Engineer: The target is pyrimidine/purine nucleoside phosphorylase from Vibrio cholerae serotype O1: MIKENVYFDGNVKSLGFSQQDGESTVGVMAPGQYTFGTGAPERMTVVKGALTIKRVTDADWVTFTAGEAFEVAGNSSFDLQVEVATAYLCEFLPA

The starting antibody Fv, with heavy (HC) and light (LC) chains each numbered sequentially, is: VH: QVQLVQSGAEVKKPGASVKVSCKAFGYTSTDRFTHWVRQAPGQGLEWVGWINLKYGNTNYAQKFQGRVTMTRDTSISTAYMELSRLRSDDTAVYYCARHPFPGIPLGIWGQGTMVTVSS VL: DIQMTQSPSSVSASVGDRVTIACRASESVFLALNWYQQRPGKAPQLLIYAASNLESGVPSRFSGSGSGTDFTLTINSLQPEDFATYYCQQNMYQQYTFGGGTKLEIK

The two are predicted to dock like this:
Amino acid sequence: MIKENVYFDGNVKSLGFSQQDGESTVGVMAPGQYTFGTGAPERMTVVKGALTIKRVTDADWVTFTAGEAFEVAGNSSFDLQVEVATAYLCEFLPA
Amino acid sequence: QVQLVQSGAEVKKPGASVKVSCKAFGYTSTDRFTHWVRQAPGQGLEWVGWINLKYGNTNYAQKFQGRVTMTRDTSISTAYMELSRLRSDDTAVYYCARHPFPGIPLGIWGQGTMVTVSS
Amino acid sequence: DIQMTQSPSSVSASVGDRVTIACRASESVFLALNWYQQRPGKAPQLLIYAASNLESGVPSRFSGSGSGTDFTLTINSLQPEDFATYYCQQNMYQQYTFGGGTKLEIK
Repeated sequence: MIKENVYFDGNVKSLGFSQQDGESTVGVMAPGQYTFGTGAPERMTVVKGALTIKRVTDADWVTFTAGEAFEVAGNSSFDLQVEVATAYLCEFLPA
Repeated sequence: QVQLVQSGAEVKKPGASVKVSCKAFGYTSTDRFTHWVRQAPGQGLEWVGWINLKYGNTNYAQKFQGRVTMTRDTSISTAYMELSRLRSDDTAVYYCARHPFPGIPLGIWGQGTMVTVSS
Repeated sequence: DIQMTQSPSSVSASVGDRVTIACRASESVFLALNWYQQRPGKAPQLLIYAASNLESGVPSRFSGSGSGTDFTLTINSLQPEDFATYYCQQNMYQQYTFGGGTKLEIK
């Protein structure tokens, strides 16, 4: 079953799906500033656009562009600055 | 060390708005977020949303989208939750809770503010 | 939205008993499941986060287990101060959904 997720008053939307080895979402973020909390560890891959992020443990903001990925620990968060509508893949990682 | 003190009880009519405040006393540089959680009399807990005190961005529960606005005034260490177009089923105790980031569960709670909506 | 279902809605037990409370999510939340205790007239307090980690200061008689959709809170050797309502809560997908609560009454 494909699950639609709507975040931040519709400014971020994703479609969730399952495979044998785990769950993922693919989504789009409109330009804006966001904070995502992580219940499970996640790997985020930028598909088109750019995400400028700062995790709890990061000293400074880091920008990731299409084809690049970053991981965020579970029970954590990251702040985002999105300048252009950006598509991404989120993979939920095992604990 | 940190205390969250909320504004006093409110009685409102259906269709009105209410604005509840949550002021932090004491020191913690790690607590960046204020959550709001409500509890109708005799019922369970329901998350309303959070506000990032540093950047002002928000995340609301889908049920409250379009009716809730969260703001803050960092100069007085105070977060606010405003709920509009009140209905009788909005009658609840509204709690604020503060913590460093959204992935960590809610650790420090205010005393609660009773909001009664009756005709 | 993810729905959280707790069972039982209430339980009555004696001091020293083992009590188990269940929480079921309508879809997988992996380990993003937390447990809170609320004593009458008080604000809730965190007991367990990420399914199984005890919050600092929480007695070791509390334990949590489970992953995905099925989770359990266990209280070993129930004490009089454990009279409270217990809530599960998920924090997956940027939404915080609470279960309906389980009221624990001490005989």

Analyst: Every structure and binding outcome here is computed rather than measured.

Engineer: Gain, loss or no change from LC Met92 to Phe?

Analyst: Probably a loss, as predicted. In CDR-L3, methionine rests against target Phe92, whereas the candidate cannot be placed reliably. A rigid ring may fit less easily than a flexible chain. Methionine stays.

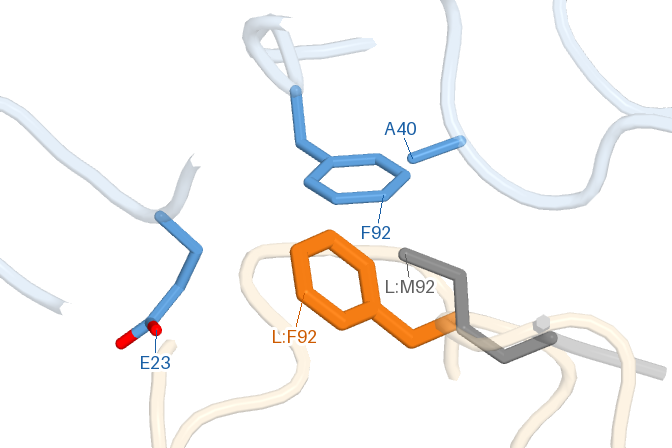
LC Met92 to Phe, with the old side chain gray, the new one orange, and target Glu23, Ala40 and Phe92 blue. Each close-up shows one of several predicted models, with close polar atoms joined by dashes; a bond that most other predictions lack is treated as absent in the text.

Engineer: Judge HC Tyr55 to Ser: does binding drop?

Analyst: No, predicted binding holds steady. This CDR-H2 tyrosine lies against target Trp61 and Asp79, while serine only grazes target Thr35 and Asp79. New hydrogen bonds elsewhere, including HC Arg32 to target Ser77, may compensate. Tyrosine stays.

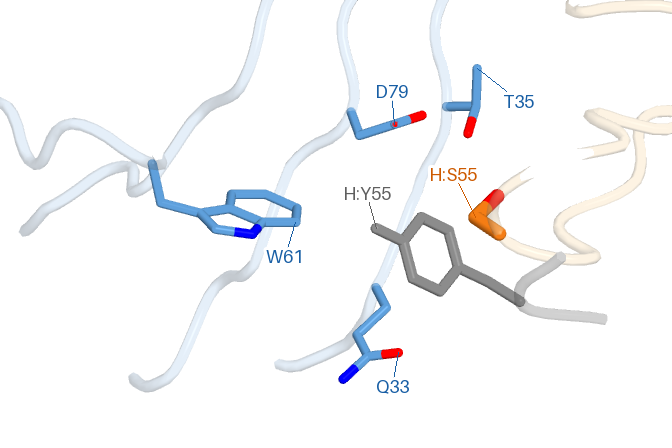
HC Tyr55 to Ser, with target Gln33, Thr35, Trp61 and Asp79.

Engineer: Which direction does affinity move with HC Phe101 to Ile?

Analyst: Probably downward, in the prediction. This CDR-H3 phenylalanine only brushes target Asn75, so its contacts hardly explain why isoleucine leaves the pose uncertain. The edit is dropped.

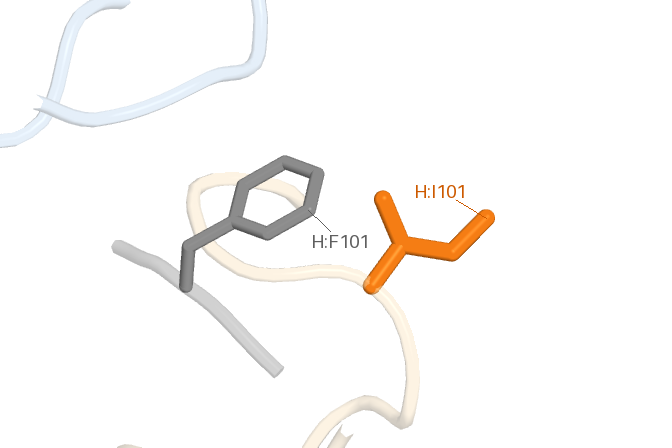
HC Phe101 to Ile, with the old binder laid onto the new pose.

Engineer: Relative to the parent sequence, is HC Phe101 to Arg tighter or looser?

Analyst: Far tighter, by prediction. Arginine gives up the faint touch on target Asn75 and finds no lasting partner, so direct contacts do not explain the gain. It might influence the loop's shape or the surrounding charge. This candidate becomes the parent sequence.

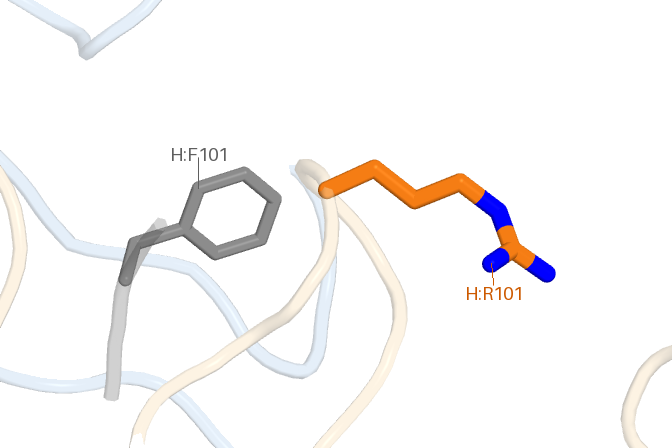
HC Phe101 to Arg, with the old binder laid onto the new pose.

Engineer: Would HC Asn57 to Ile help or hurt?

Analyst: It is predicted to help. In CDR-H2, asparagine hydrogen-bonds to target Thr35; isoleucine instead nestles against target Phe8, Gln33, Tyr34 and Thr35. Covering this partly aromatic patch with a nonpolar side chain seems worth more than the hydrogen bond. The edit is carried forward.

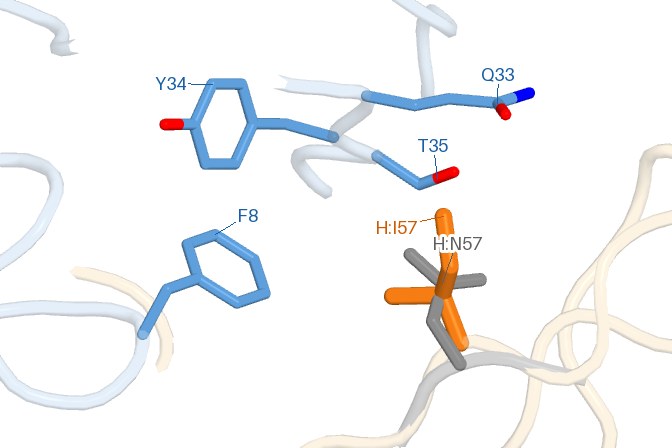
HC Asn57 to Ile, with target Phe8, Gln33, Tyr34 and Thr35.

Engineer: Up, down or flat: binding after LC Ala32 to Tyr?

Analyst: Sharply down, as modelled. This CDR-L1 alanine sits against target Gly39, and with tyrosine no dependable pose emerges. Alanine and glycine allow a close approach that likely leaves no room for a ring. Alanine stays.

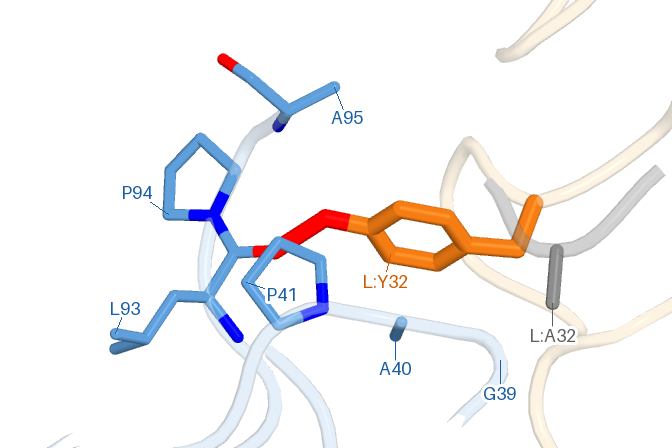
LC Ala32 to Tyr, with target Gly39, Ala40, Pro41 and Leu93 through Ala95.

Engineer: Gain, loss or no change from HC Phe33 to Leu together with LC Gln94 to Glu?

Analyst: A predicted gain. In CDR-H1, phenylalanine touches target Thr35, Phe36, Gly37 and Ser77, of which leucine keeps only Ser77. In CDR-L3, glutamate preserves glutamine's packing against target Tyr7 and Phe36 and its hydrogen bond to the target Gly37 backbone. These contacts do not explain the improvement, and neither edit can be credited alone. Both join the parent sequence.

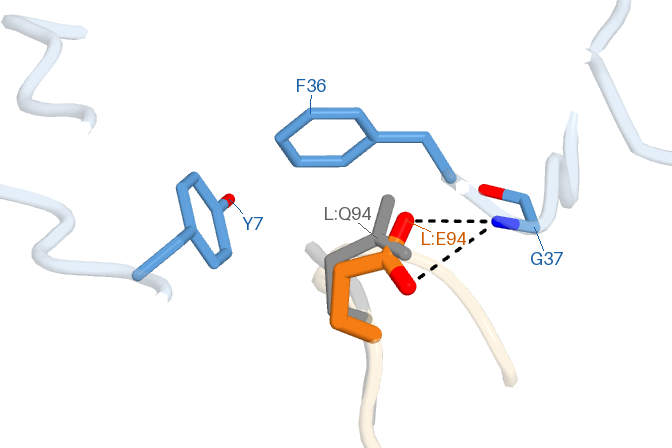
LC Gln94 to Glu, with target Tyr7, Phe36 and Gly37.

Engineer: Judge HC Ile57 to Leu plus HC Gly103 to Ser: does binding drop?

Analyst: Yes, computed binding drops. Leucine keeps target Tyr34 and Thr35 but trades Phe8 for Gln33. In CDR-H3, glycine makes backbone-to-backbone hydrogen bonds with target Gly74 and Asn75, while serine merely skims that stretch. HC Arg32 and Pro102 also lose target Val56. Glycine's backbone freedom may matter, though either edit could be responsible. Neither is kept.

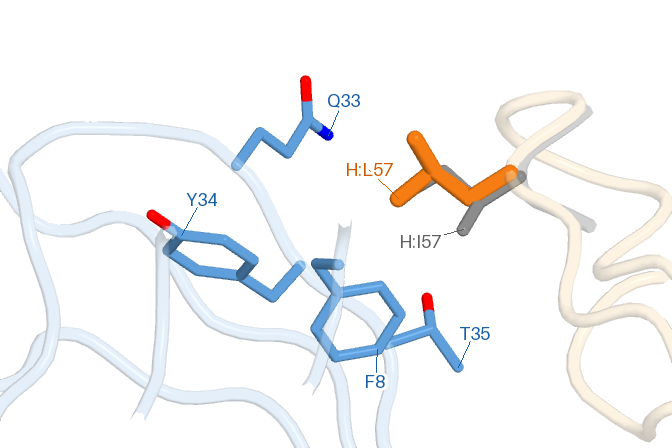
HC Ile57 to Leu, with target Phe8, Gln33, Tyr34 and Thr35.

Engineer: Which way does affinity move with HC Pro102 to Ser?

Analyst: Nowhere much; predicted affinity stays put. This CDR-H3 proline leans on target Val56 and Thr57. Serine instead hydrogen-bonds to target Ser76, and HC Ile104 gains a backbone hydrogen bond with target Asn75. Polar contacts apparently offset the lost packing. Proline stays.

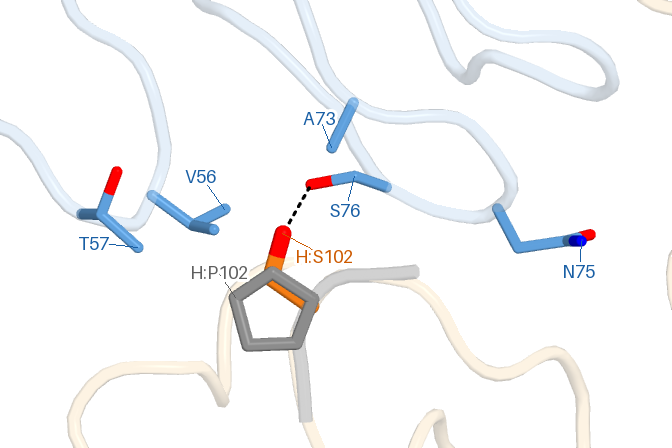
HC Pro102 to Ser, with target Val56, Thr57, Ala73, Asn75 and Ser76.

Engineer: Is HC Arg32 to Gln tighter or looser than the parent sequence?

Analyst: Neither; modelled affinity is about equal. This CDR-H1 arginine forms a salt bridge with target Asp79 in the starting design, but now rests on target Val56. Glutamine scarcely reaches that valine, while HC Asp31 picks up the contact, perhaps compensating. Arginine stays.

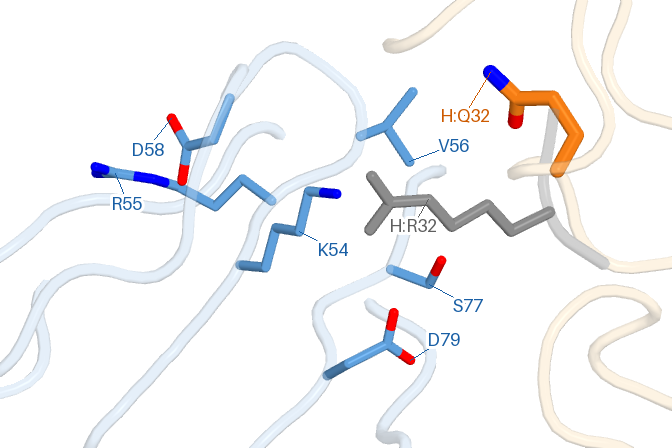
HC Arg32 to Gln, with target Lys54, Val56, Ser77 and Asp79.

Engineer: Would HC His99 to Leu with LC Phe30 to Arg help or hurt?

Analyst: Hurt, and badly, the prediction says. The CDR-H3 histidine presses against target Asn75 and hydrogen-bonds to its backbone. The CDR-L1 phenylalanine contacts target Glu23, Ala40, Phe92 and Leu93. The candidate has no trustworthy pose. Leucine's side chain cannot hydrogen-bond, and arginine may suit that largely nonpolar patch poorly, but their effects cannot be separated. Both are dropped.

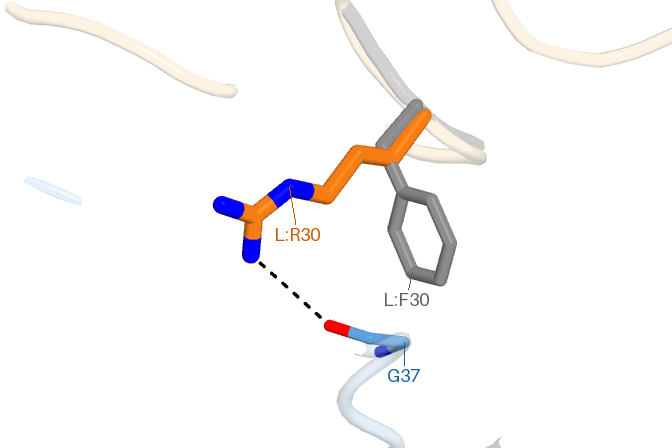
LC Phe30 to Arg, with target Gly37 and the old binder laid onto the new pose.

Engineer: Up, down or flat after HC Arg32 to Tyr?

Analyst: Predicted binding goes far down. Arginine's contact with target Val56 gives way to an uncertain pose. Since glutamine is tolerated, the bulky, rigid ring is a likelier cause than the lost charge. The parent sequence stands.

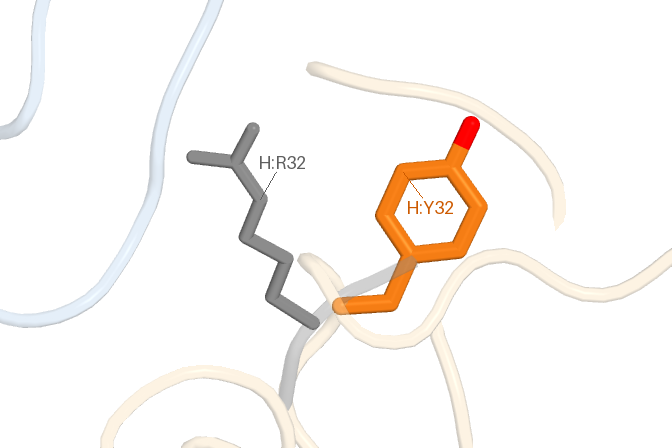
HC Arg32 to Tyr, with the old binder laid onto the new pose.

Engineer: Gain, loss or no change from HC Arg32 to Glu?

Analyst: Essentially no change is predicted. Glutamate lies against target Val56 as arginine does, and HC Asp31 joins it. With even a charge reversal tolerated, flexibility seems more important here than charge. Arginine stays.

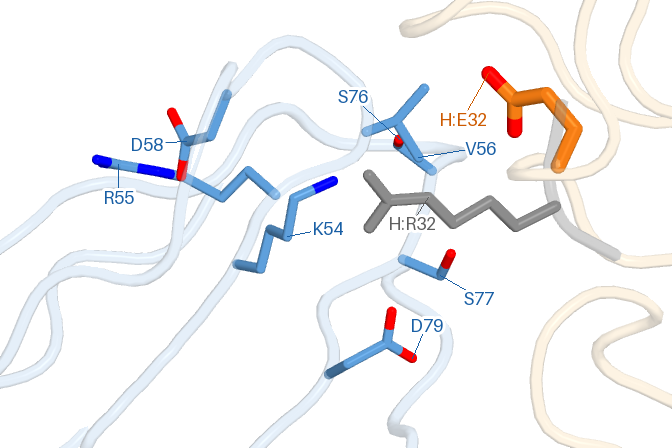
HC Arg32 to Glu, with target Lys54, Arg55, Val56, Ser77 and Asp79.

Engineer: Judge HC Arg32 to Tyr combined with HC Asn52 to His: does binding drop?

Analyst: Yes, it is expected to drop steeply. Arginine touches target Val56, and the CDR-H2 asparagine hydrogen-bonds to target Thr35 and Asp79; their replacements cannot be positioned with confidence. Tyrosine alone already brings a large predicted loss, so histidine's effect is unknown. Neither is kept.

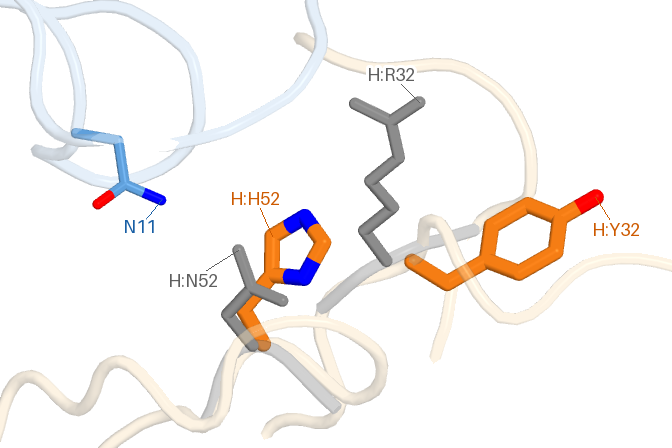
HC Asn52 to His and HC Arg32 to Tyr, with target Asn11 and the old binder laid onto the new pose.

Engineer: Which candidate is best overall?

Analyst: The one carrying HC Phe33 to Leu, HC Asn57 to Ile, HC Phe101 to Arg and LC Gln94 to Glu. Its interface is confidently modelled, and its predicted binding is far better than the starting design's: VH: QVQLVQSGAEVKKPGASVKVSCKAFGYTSTDRLTHWVRQAPGQGLEWVGWINLKYGITNYAQKFQGRVTMTRDTSISTAYMELSRLRSDDTAVYYCARHPRPGIPLGIWGQGTMVTVSS VL: DIQMTQSPSSVSASVGDRVTIACRASESVFLALNWYQQRPGKAPQLLIYAASNLESGVPSRFSGSGSGTDFTLTINSLQPEDFATYYCQQNMYEQYTFGGGTKLEIK

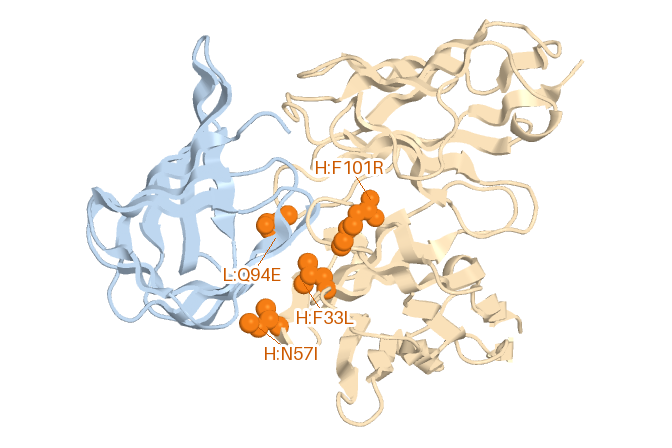
The whole final complex, with the target pale blue, the binder pale orange and the changed side chains as orange spheres.

Engineer: What does this target want from a binder?

Analyst: The predictions favor nonpolar cover on two patches: HC Ile57 against target Phe8, Tyr34 and Thr35, and LC Phe30, Met92 and Tyr93 around target Phe92. The favored design also hydrogen-bonds through HC Asn52 to target Thr35 and Asp79, through HC His99 and Gly103 to the target backbone around Asn75, and through LC Glu94 to the target Gly37 backbone, though no candidate isolates these bonds.

Arginine is strongly favored at HC position 101 despite lacking a stable contact, and HC Leu33 and LC Glu94 are favored as a pair. HC positions 55 and 102 each tolerate serine. The predictions prefer a small side chain at LC position 32 and a flexible one, charged or neutral, at HC position 32. They argue against tyrosine at either, probably against LC Phe92 and HC Ile101, and against pairing HC Leu57 with HC Ser103 or HC Leu99 with LC Arg30.